# Fitting a nanobody against a helix and a strand edge

How does a binder hold a surface that mixes charged side chains, nonpolar patches and exposed backbone? Charges need partners if they are to be buried, nonpolar groups need a close fit, and backbone hydrogen bonds need precise alignment. That is the problem posed by our target, a nuclear transport factor 2 family protein from the Terrabacteria group.

The target sequence: MTPKELFDRQMEYLQAKAVDPLIDNNYNEDAELISLVGDPFVVKGSAALKTHFRNYLAQTGDFQEIVLTKVVETEDTFAVEAQVTLNQNGQIIQIGVYDAFHLQNGKIARHFTGIK

The starting nanobody: QVQLVESGGGSAQPGGSLRLSCAVSGSISNIFLAGWFRQAPGKQRELVARISVSDGVTNYADSVKGRFTISRDNGWNTVYLQSNSLKPEDSAVYYCNVGGRNSEELVFRSYWGQGTQVTVSS

Structure prediction before any mutation:
């Protein structure tokens, strides 16, 4: 599975808010998410990643649109800058995000994330 | 214009069945995801079932596993939710959701129906 193919599946899972398949199918069991949103922090391992994404997706509301404004792909990396439009109980929120995914063995080993 | 129209909702007795349908019309260049969500009064919208076009994988909320089945026709013109062994806790507005994109524009869009009510008497 190429980094682009995995990223497309990542977008499918996020839009569906399907946390269990998101983590089980896309992330290595010992994968790390490194966040630079606010104070930096790290989430490691499938169980912690599931908890993190459940909390995150409970707060996002509905994904309305995701526009990739910058894309970088290598043999084992996919990185994006994107504009995300969310509908939170009728309120439209737009945010810019950065995400980078480093793959090992066809799954995410490291995921870097931040906000513009 | 993309339109999603849900049907098949209504009233059921506990233990009964309903088949929900979602008719997808309009121009979507690539459908990659279809799903059903529900929202009961005073609760957040929750995933019920989803099916991925890219890998055919289905996912179900724990509360409906073994009772509900998502499916679709070959052209992704209609998405179904077979809802068996219904419980009063299944009462909610059910929404169809489809994810699509235009790869040339690198845009991912989510489309939602207006909902169909399912009411299971106590």
């Amino acid at each position: 599975m190429t980094p682009k193919e995995l990223f497309d599946r990542q977008m499918e899972y996020l839009q569906a808010k399907a946390v269990d398949p998101l983590i089980d199918n896309n992330y290595n069991e010992d994968a790390e998410l490194i966040s630079l949103v606010g104070d930096p922090f790290v989430v490691k391992g499938s169980a912690a990643l599931k908890t993190h994404f459940r909390n995150y997706l409970a707060q996002t509301g509905d994904f309305q649109e995701i526009v990739l404004t910058k894309v970088v792909e290598t043999e084992d990396t996919f990185a994006v800058e994107a504009q995300v439009t969310l509908n939170q109980n009728g309120q439209i929120i737009q945010i810019g995000v950065y995400d980078a995914f480093h793959l090992q063995n066809g799954k995410i080993a490291r995921h870097f994330t931040g906000i513009k | 214009q993309v339109q999603l129209v849900e049907s098949g909702g209504g009233s059921a007795q506990p233990g009964g069945s309903l088949r929900l349908s979602c008719a997808v019309s309009g121009s979507i260049s690539n459908i990659f995801l279809a799903g059903w969500f529900r929202q009961a009064p005073g609760k957040q919208r929750e995933l019920v079932a989803r099916i991925s076009v890219s890998d055919g994988v289905t996912n179900y909320a724990d509360s409906v596993k073994g009772r509900f089945t998502i499916s679709r026709d070959n052209g992704w013109n209609t998405v179904y939710l077979q809802s068996n062994s219904l419980k009063p806790e299944d009462s909610a507005v059910y929404y169809c959701n489809v994810g699509g994109r235009n790869s040339e524009e690198l845009v991912f869009r989510s489309y939602w129906g207006q909902g169909t009510q399912v009411t299971v008497s106590s």

Every structure and effect here is a prediction, with no binding measurement behind it. Numbering runs sequentially along each chain, without an antibody scheme.

At the start, the nanobody's CDR1 and CDR2 loops meet a helical surface around target E12, while CDR3 runs along the target strand from Q64 to L68. Replacements are always in the binder, and we compare each design with the working design, the best so far.

## L33F+G99T+R109N

We begin with three replacements together. Binder L33 rests against target E12, G99 grazes Q15, and R109 forms a salt bridge with E65.

The predicted effect is negative, and the calculation finds no reliable binding geometry. Added bulk or the lost charge could be responsible, but we cannot separate them. The starting sequence stays.

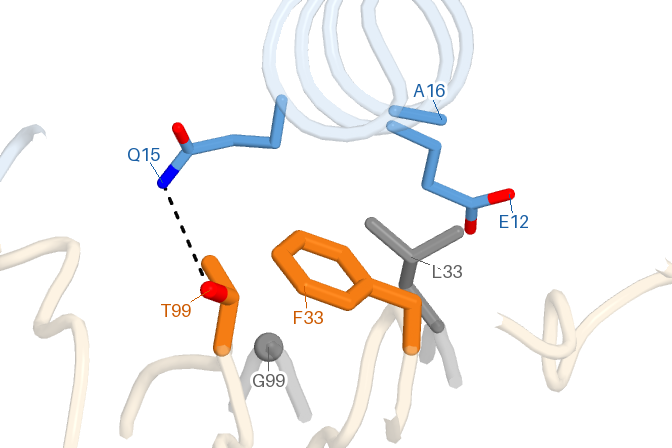
L33F and G99T near target E12, Q15 and A16, with old side chains gray, new ones orange and target residues blue. Only one of the repeated predictions is pictured each time, with dashes for its possible hydrogen bonds; a bond that most other predictions lack is treated as absent in the text.

## R101Y

In CDR3, R101 makes a salt bridge with target D8 and also lies close to the positively charged K4.

Predicted affinity rises sharply. The tyrosine only brushes K4, while elsewhere binder S110 settles against target Q64 and binder D55 comes near the like-charged E12. Relieving repulsion from K4 may be worth more than the salt bridge. This becomes the working design.

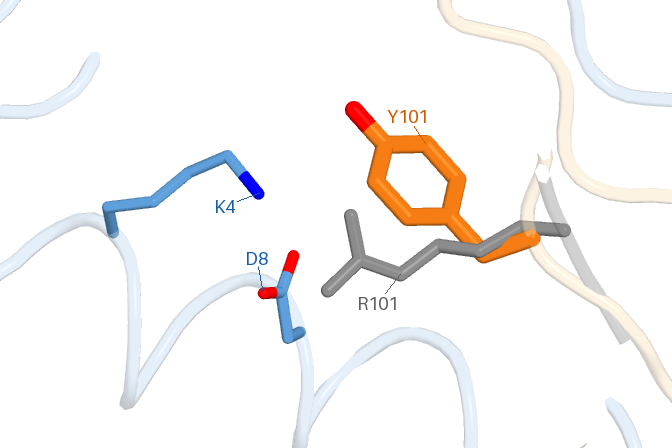
R101Y beside target K4 and D8.

## R109S

Now consider R109 alone, the binder's charged partner for target E65.

Serine is strongly disfavored by the calculation. It makes only glancing contact with target Q15 and Q64, and the salt bridge is gone. A short, neutral side chain presumably cannot replace arginine's reach toward the carboxylate.

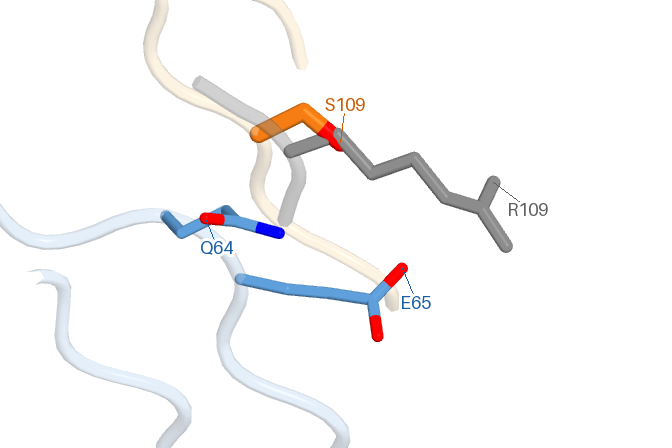
R109S with target Q64 and E65.

## V107I

Binder V107 lies against E65 and V67 on the target strand. Isoleucine adds one carbon.

This is expected to hurt badly. I107 touches the same residues, binder Y101 gains a hydrogen bond to K4, and binder R109 packs against E65, while S110 loses its packing with Q64. The loop may shift, but these contacts do not explain so large a penalty.

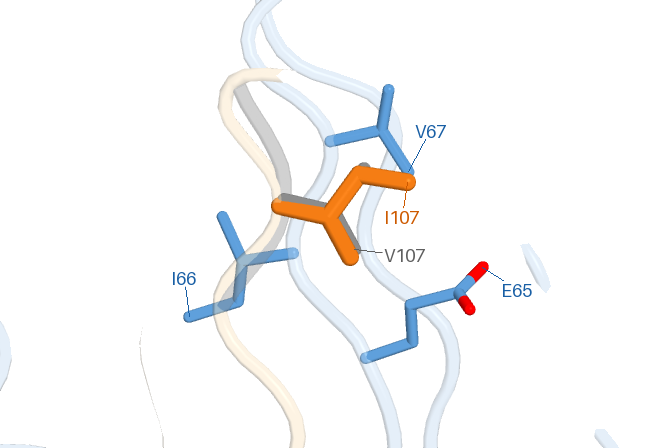
V107I against target E65, I66 and V67.

## S110R

Binder S110 hydrogen-bonds to the backbone of target F63, pairs backbone to backbone with Q64, and leans on Q64 as well.

With arginine, predicted affinity falls. The Q64 contacts survive, but the F63 bond disappears. Binder R45 and W112 also let go of target D62, and binder R50 loses a salt bridge to E12. The long, charged side chain probably disturbs the neighboring framework contacts.

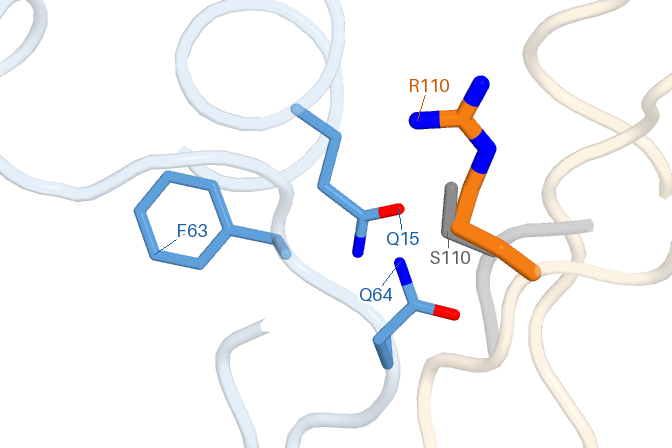
S110R among target Q15, F63 and Q64.

## L106A

At the other end of the paired stretch, binder L106 forms a backbone hydrogen bond with target L68.

Trimming it to alanine is predicted to be very damaging, and no dependable pose emerges. Alanine has the same backbone groups, so the larger side chain may be needed to shield that bond or position the loop.

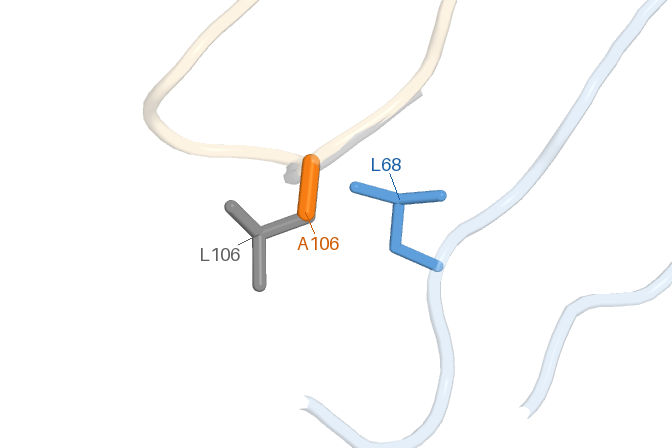
L106A next to target L68.

## L106G

Here the same leucine, paired with target L68, loses its side chain entirely.

The predicted effect is strongly negative, again without a credible pose. Glycine adds flexibility, but the alanine result suggests that losing bulk is enough to cause trouble.

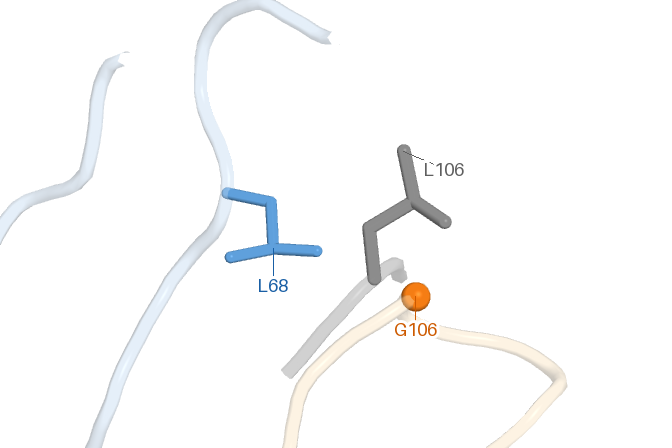
L106G next to target L68.

## S110G

We return to binder S110, with its bonds to the backbone of target F63 and Q64, and try glycine.

The calculation disfavors this heavily and cannot place the nanobody with confidence. Glycine removes both the hydroxyl and the beta carbon, and its freedom may make the strand pairing costlier to form.

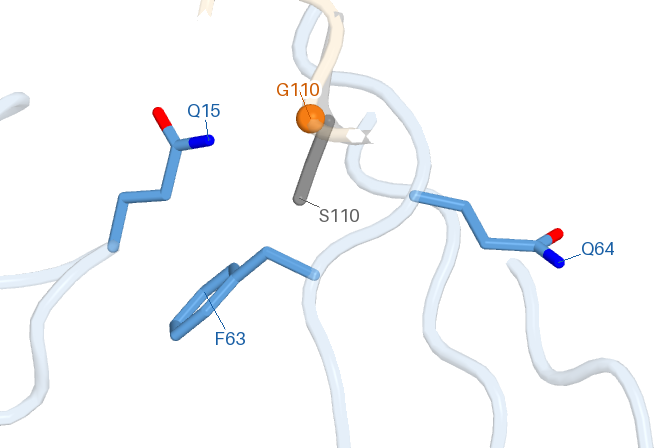
S110G with target Q15, F63 and Q64.

## R109K

Lysine keeps the positive charge that binder R109 presents to target E65.

Predicted affinity drops steeply. Yet K109 still forms the salt bridge and also packs against E65. Arginine's broader charged group may fit this particular arrangement better, though the contacts offer no clear explanation.

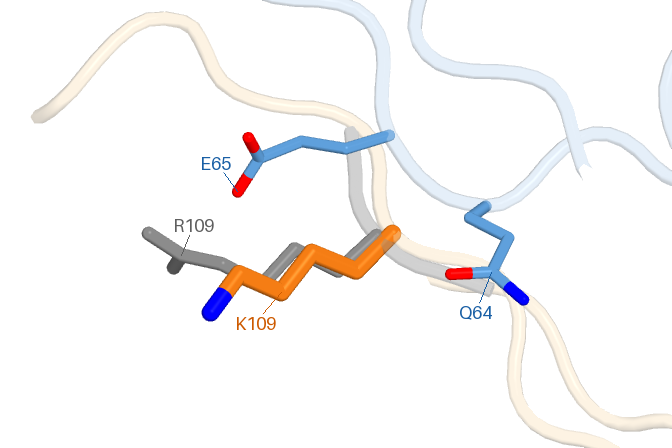
R109K with target Q64 and E65.

## S110A

Alanine removes just the hydroxyl of binder S110, the residue bonded to target F63 and Q64.

This is predicted to be tolerated, with no real gain, so serine stays. A110 loses the F63 bond, keeps the Q64 pairing, and nestles against Q15 and Q64. Taken with arginine and glycine, this suggests that the position needs a small side chain, with the hydroxyl optional.

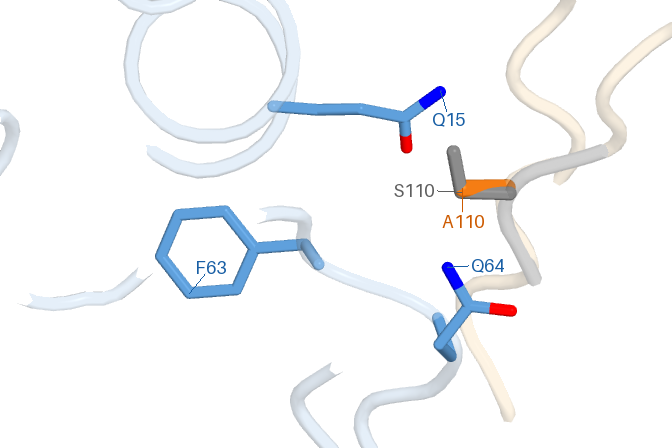
S110A among target Q15, F63 and Q64.

## S54R+V57T+F108Y

In CDR2, S54 hydrogen-bonds to target E12, and V57 has no steady partner. In CDR3, F108 sits against target F7, M11, I66 and L68 and pairs with the I66 backbone.

The combination is favored by the calculation. R54 forms a salt bridge with E12 and lies along R9 despite their like charges, while binder D55 is no longer close to E12. T57 stays out of contact. Y108 keeps the ring's contacts and adds a hydrogen bond to target D8. Either new polar interaction could contribute, but neither is isolated. All three replacements enter the working design.

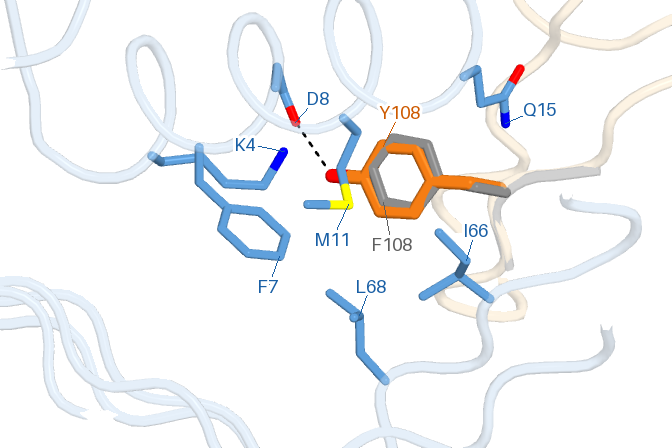
F108Y among target F7, D8, M11, I66 and L68.

## S52V

Binder S52 offers a hydrogen bond to target E12, which valine cannot make.

The predicted effect is positive, and we keep it. V52 only skims E12, Y13 and A16, but its surroundings rearrange. Binder Q44 meets N89, R50 bonds to the Q15 backbone, and D55 bonds to Y13. Meanwhile binder L33 and R50 lose contacts with E12, and F37 leaves A16. The benefit probably comes from this reseating, perhaps affordable because R54 already serves E12.

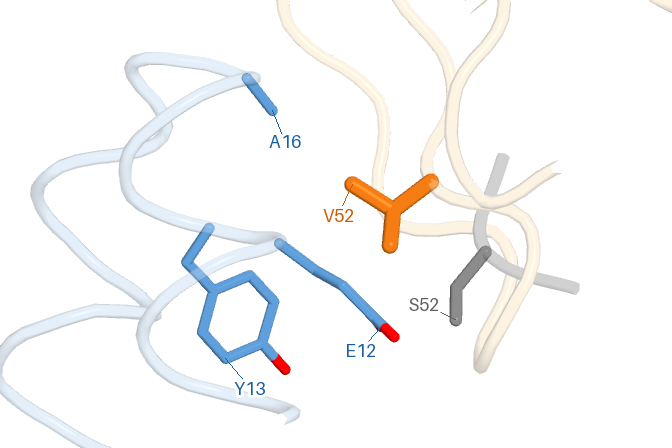
V52 replacing S52 beside target E12, Y13 and A16.

## Y101K+L106Y+R109D

These replacements all fall in CDR3. Y101 now grazes target L68, L106 packs and pairs with L68, and R109 bridges to E65.

Together they are expected to hurt. K101 gains salt bridges to target D8 and E12, and Y106 keeps the backbone bond while spreading across K4, L68 and V71. But D109 puts a negative charge beside E65, and binder V107 and Y108 lose packing with E65 and L68, respectively. That repulsion is a plausible culprit, although we cannot assign blame.

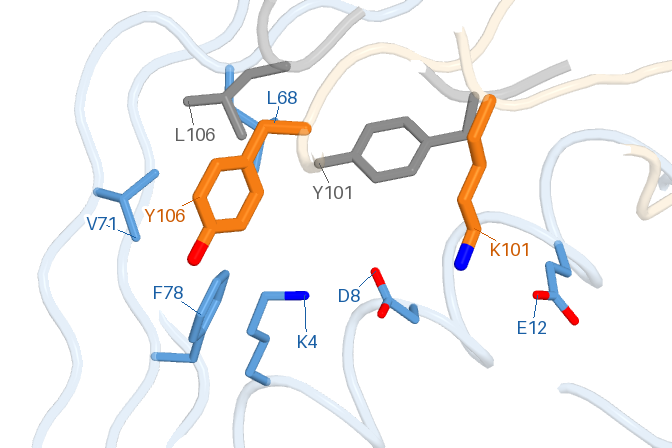
L106Y and Y101K near target K4, D8, E12, L68 and V71.

## D55I

In the working design, binder D55 hydrogen-bonds to target Y13.

Isoleucine brings a large fall in predicted affinity. It packs against Y13 and P21, and binder Y108 gains contacts with F7 and D8. However, the Y13 bond is lost, along with the contacts of binder L33 and R50 to Q15 and of Q44 to N89. Nonpolar packing seems a poor substitute for a bond that may orient CDR2.

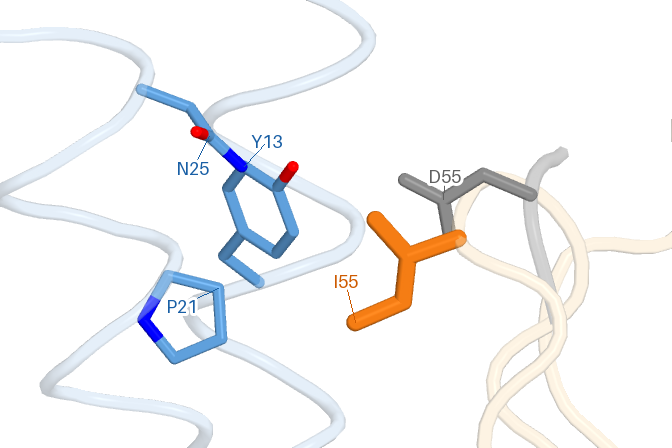
D55I near target Y13, P21 and N25.

## V107I, with the revised CDR2 and Y108

Binder V107 still rests on target E65 and V67, and we try isoleucine in this newer background.

Predicted affinity is essentially unchanged, so valine stays. I107 touches the same partners, with no contact changes elsewhere. The earlier penalty therefore seems to depend on the surrounding sequence.

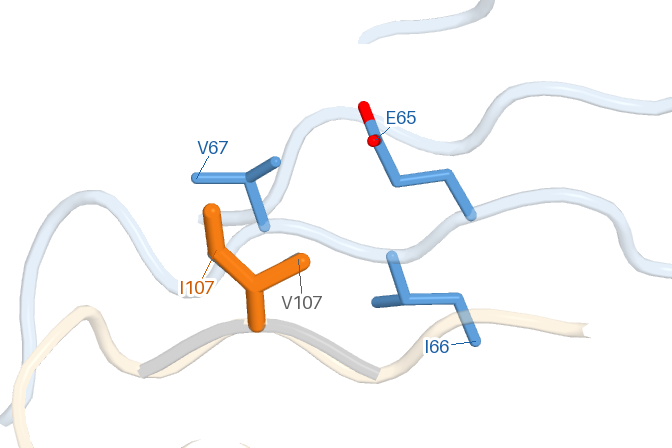
V107I against target E65, I66 and V67.

## G99H

Binder G99, at the base of CDR3, currently has no lasting contact with the target.

Histidine is predicted to be advantageous and joins the working design. Its ring reaches target F63, although binder R50 loses its Q15 backbone bond and W112 leaves D62. The flat ring probably fills unused space. Threonine here came with other replacements, so it tells us little about the room available.

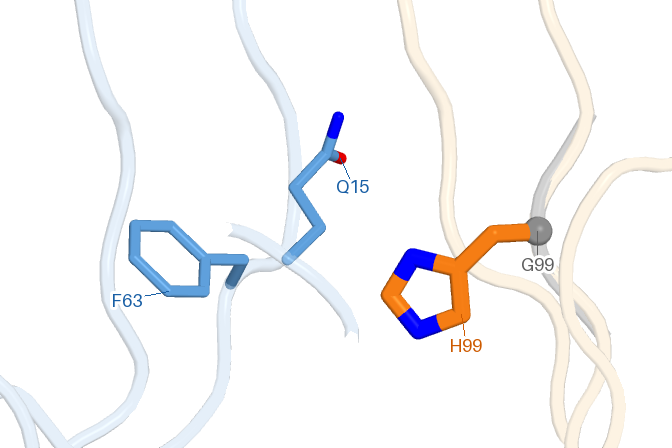
G99H with target Q15 and F63.

## R109K, with H99 present

Binder R109 still bridges to target E65, and we revisit lysine.

This time the predicted effect is neutral, and we retain arginine. K109 has only faint contact with Q64 and E65. Lysine was costly when it kept the bridge and is tolerated when it loses it, so the bridge alone cannot explain this position.

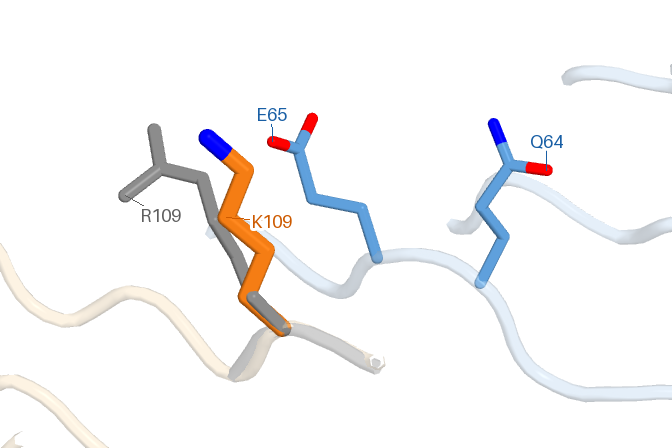
R109K with target Q64 and E65.

## F32I

In CDR1, the ring of F32 covers target E12 and Q15.

The calculation finds little to choose between the two, and phenylalanine stays. I32 keeps only the E12 contact, while binder H99 gains a hydrogen bond to Q15 and R54 packs against E12. These neighbors may compensate for the smaller side chain.

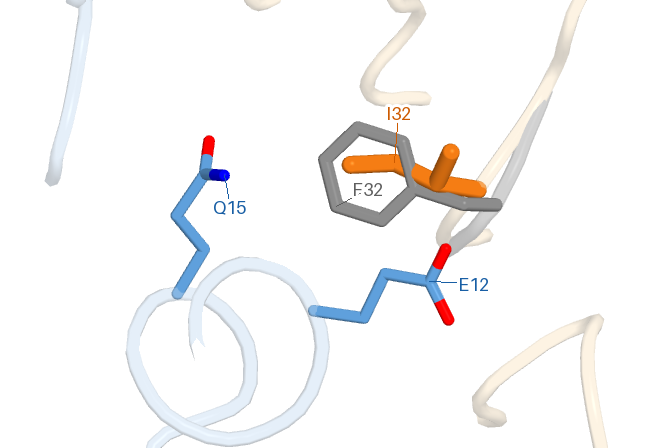
F32I beside target E12 and Q15.

## What the predictions favor

The best design carries S52V+S54R+V57T+G99H+R101Y+F108Y. Its interface is modelled with confidence, and the calculation favors it strongly over the start.

Its sequence: QVQLVESGGGSAQPGGSLRLSCAVSGSISNIFLAGWFRQAPGKQRELVARIVVRDGTTNYADSVKGRFTISRDNGWNTVYLQSNSLKPEDSAVYYCNVHGYNSEELVYRSYWGQGTQVTVSS

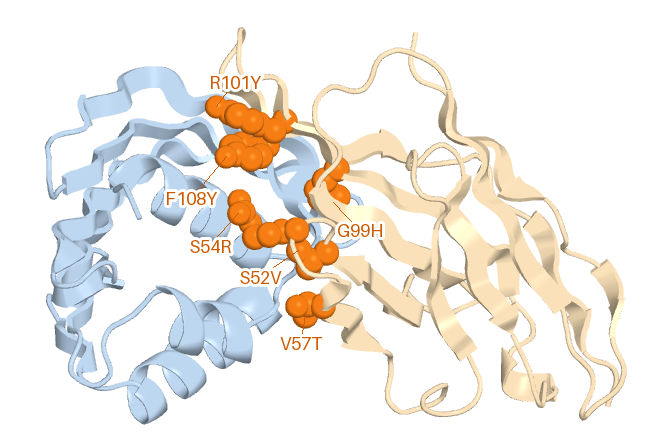
The final complex, with the target pale blue, the binder pale orange and side chains that differ from the start as orange spheres.

Along the target strand, the predictions favor backbone pairing from binder positions 106, 108 and 110 to L68, I66 and Q64. They call for a substantial side chain at 106, and serine or alanine at 110. The designs retain an aromatic ring at 108, against target M11, I66 and L68. Valine at 107 and arginine at 109 are the safest choices, since their close relatives are tolerated in only one of the backgrounds tried.

On the helical side, the favored arrangement has binder D55 bonding to Y13, valine at 52, and R54 pairing with E12, though R54 was never tested alone. Tyrosine beats arginine at 101, near target K4, and histidine at 99 reaches F63. Binder F32 and L33 add packing around Q15, and framework R45 pairs with D62.

The predictions argue against glycine at 106 or 110, alanine at 106, arginine at 110, isoleucine at 55, and serine or probably an acid facing E65. Added contacts alone do not ensure a predicted gain, so judge each replacement in the design that will carry it.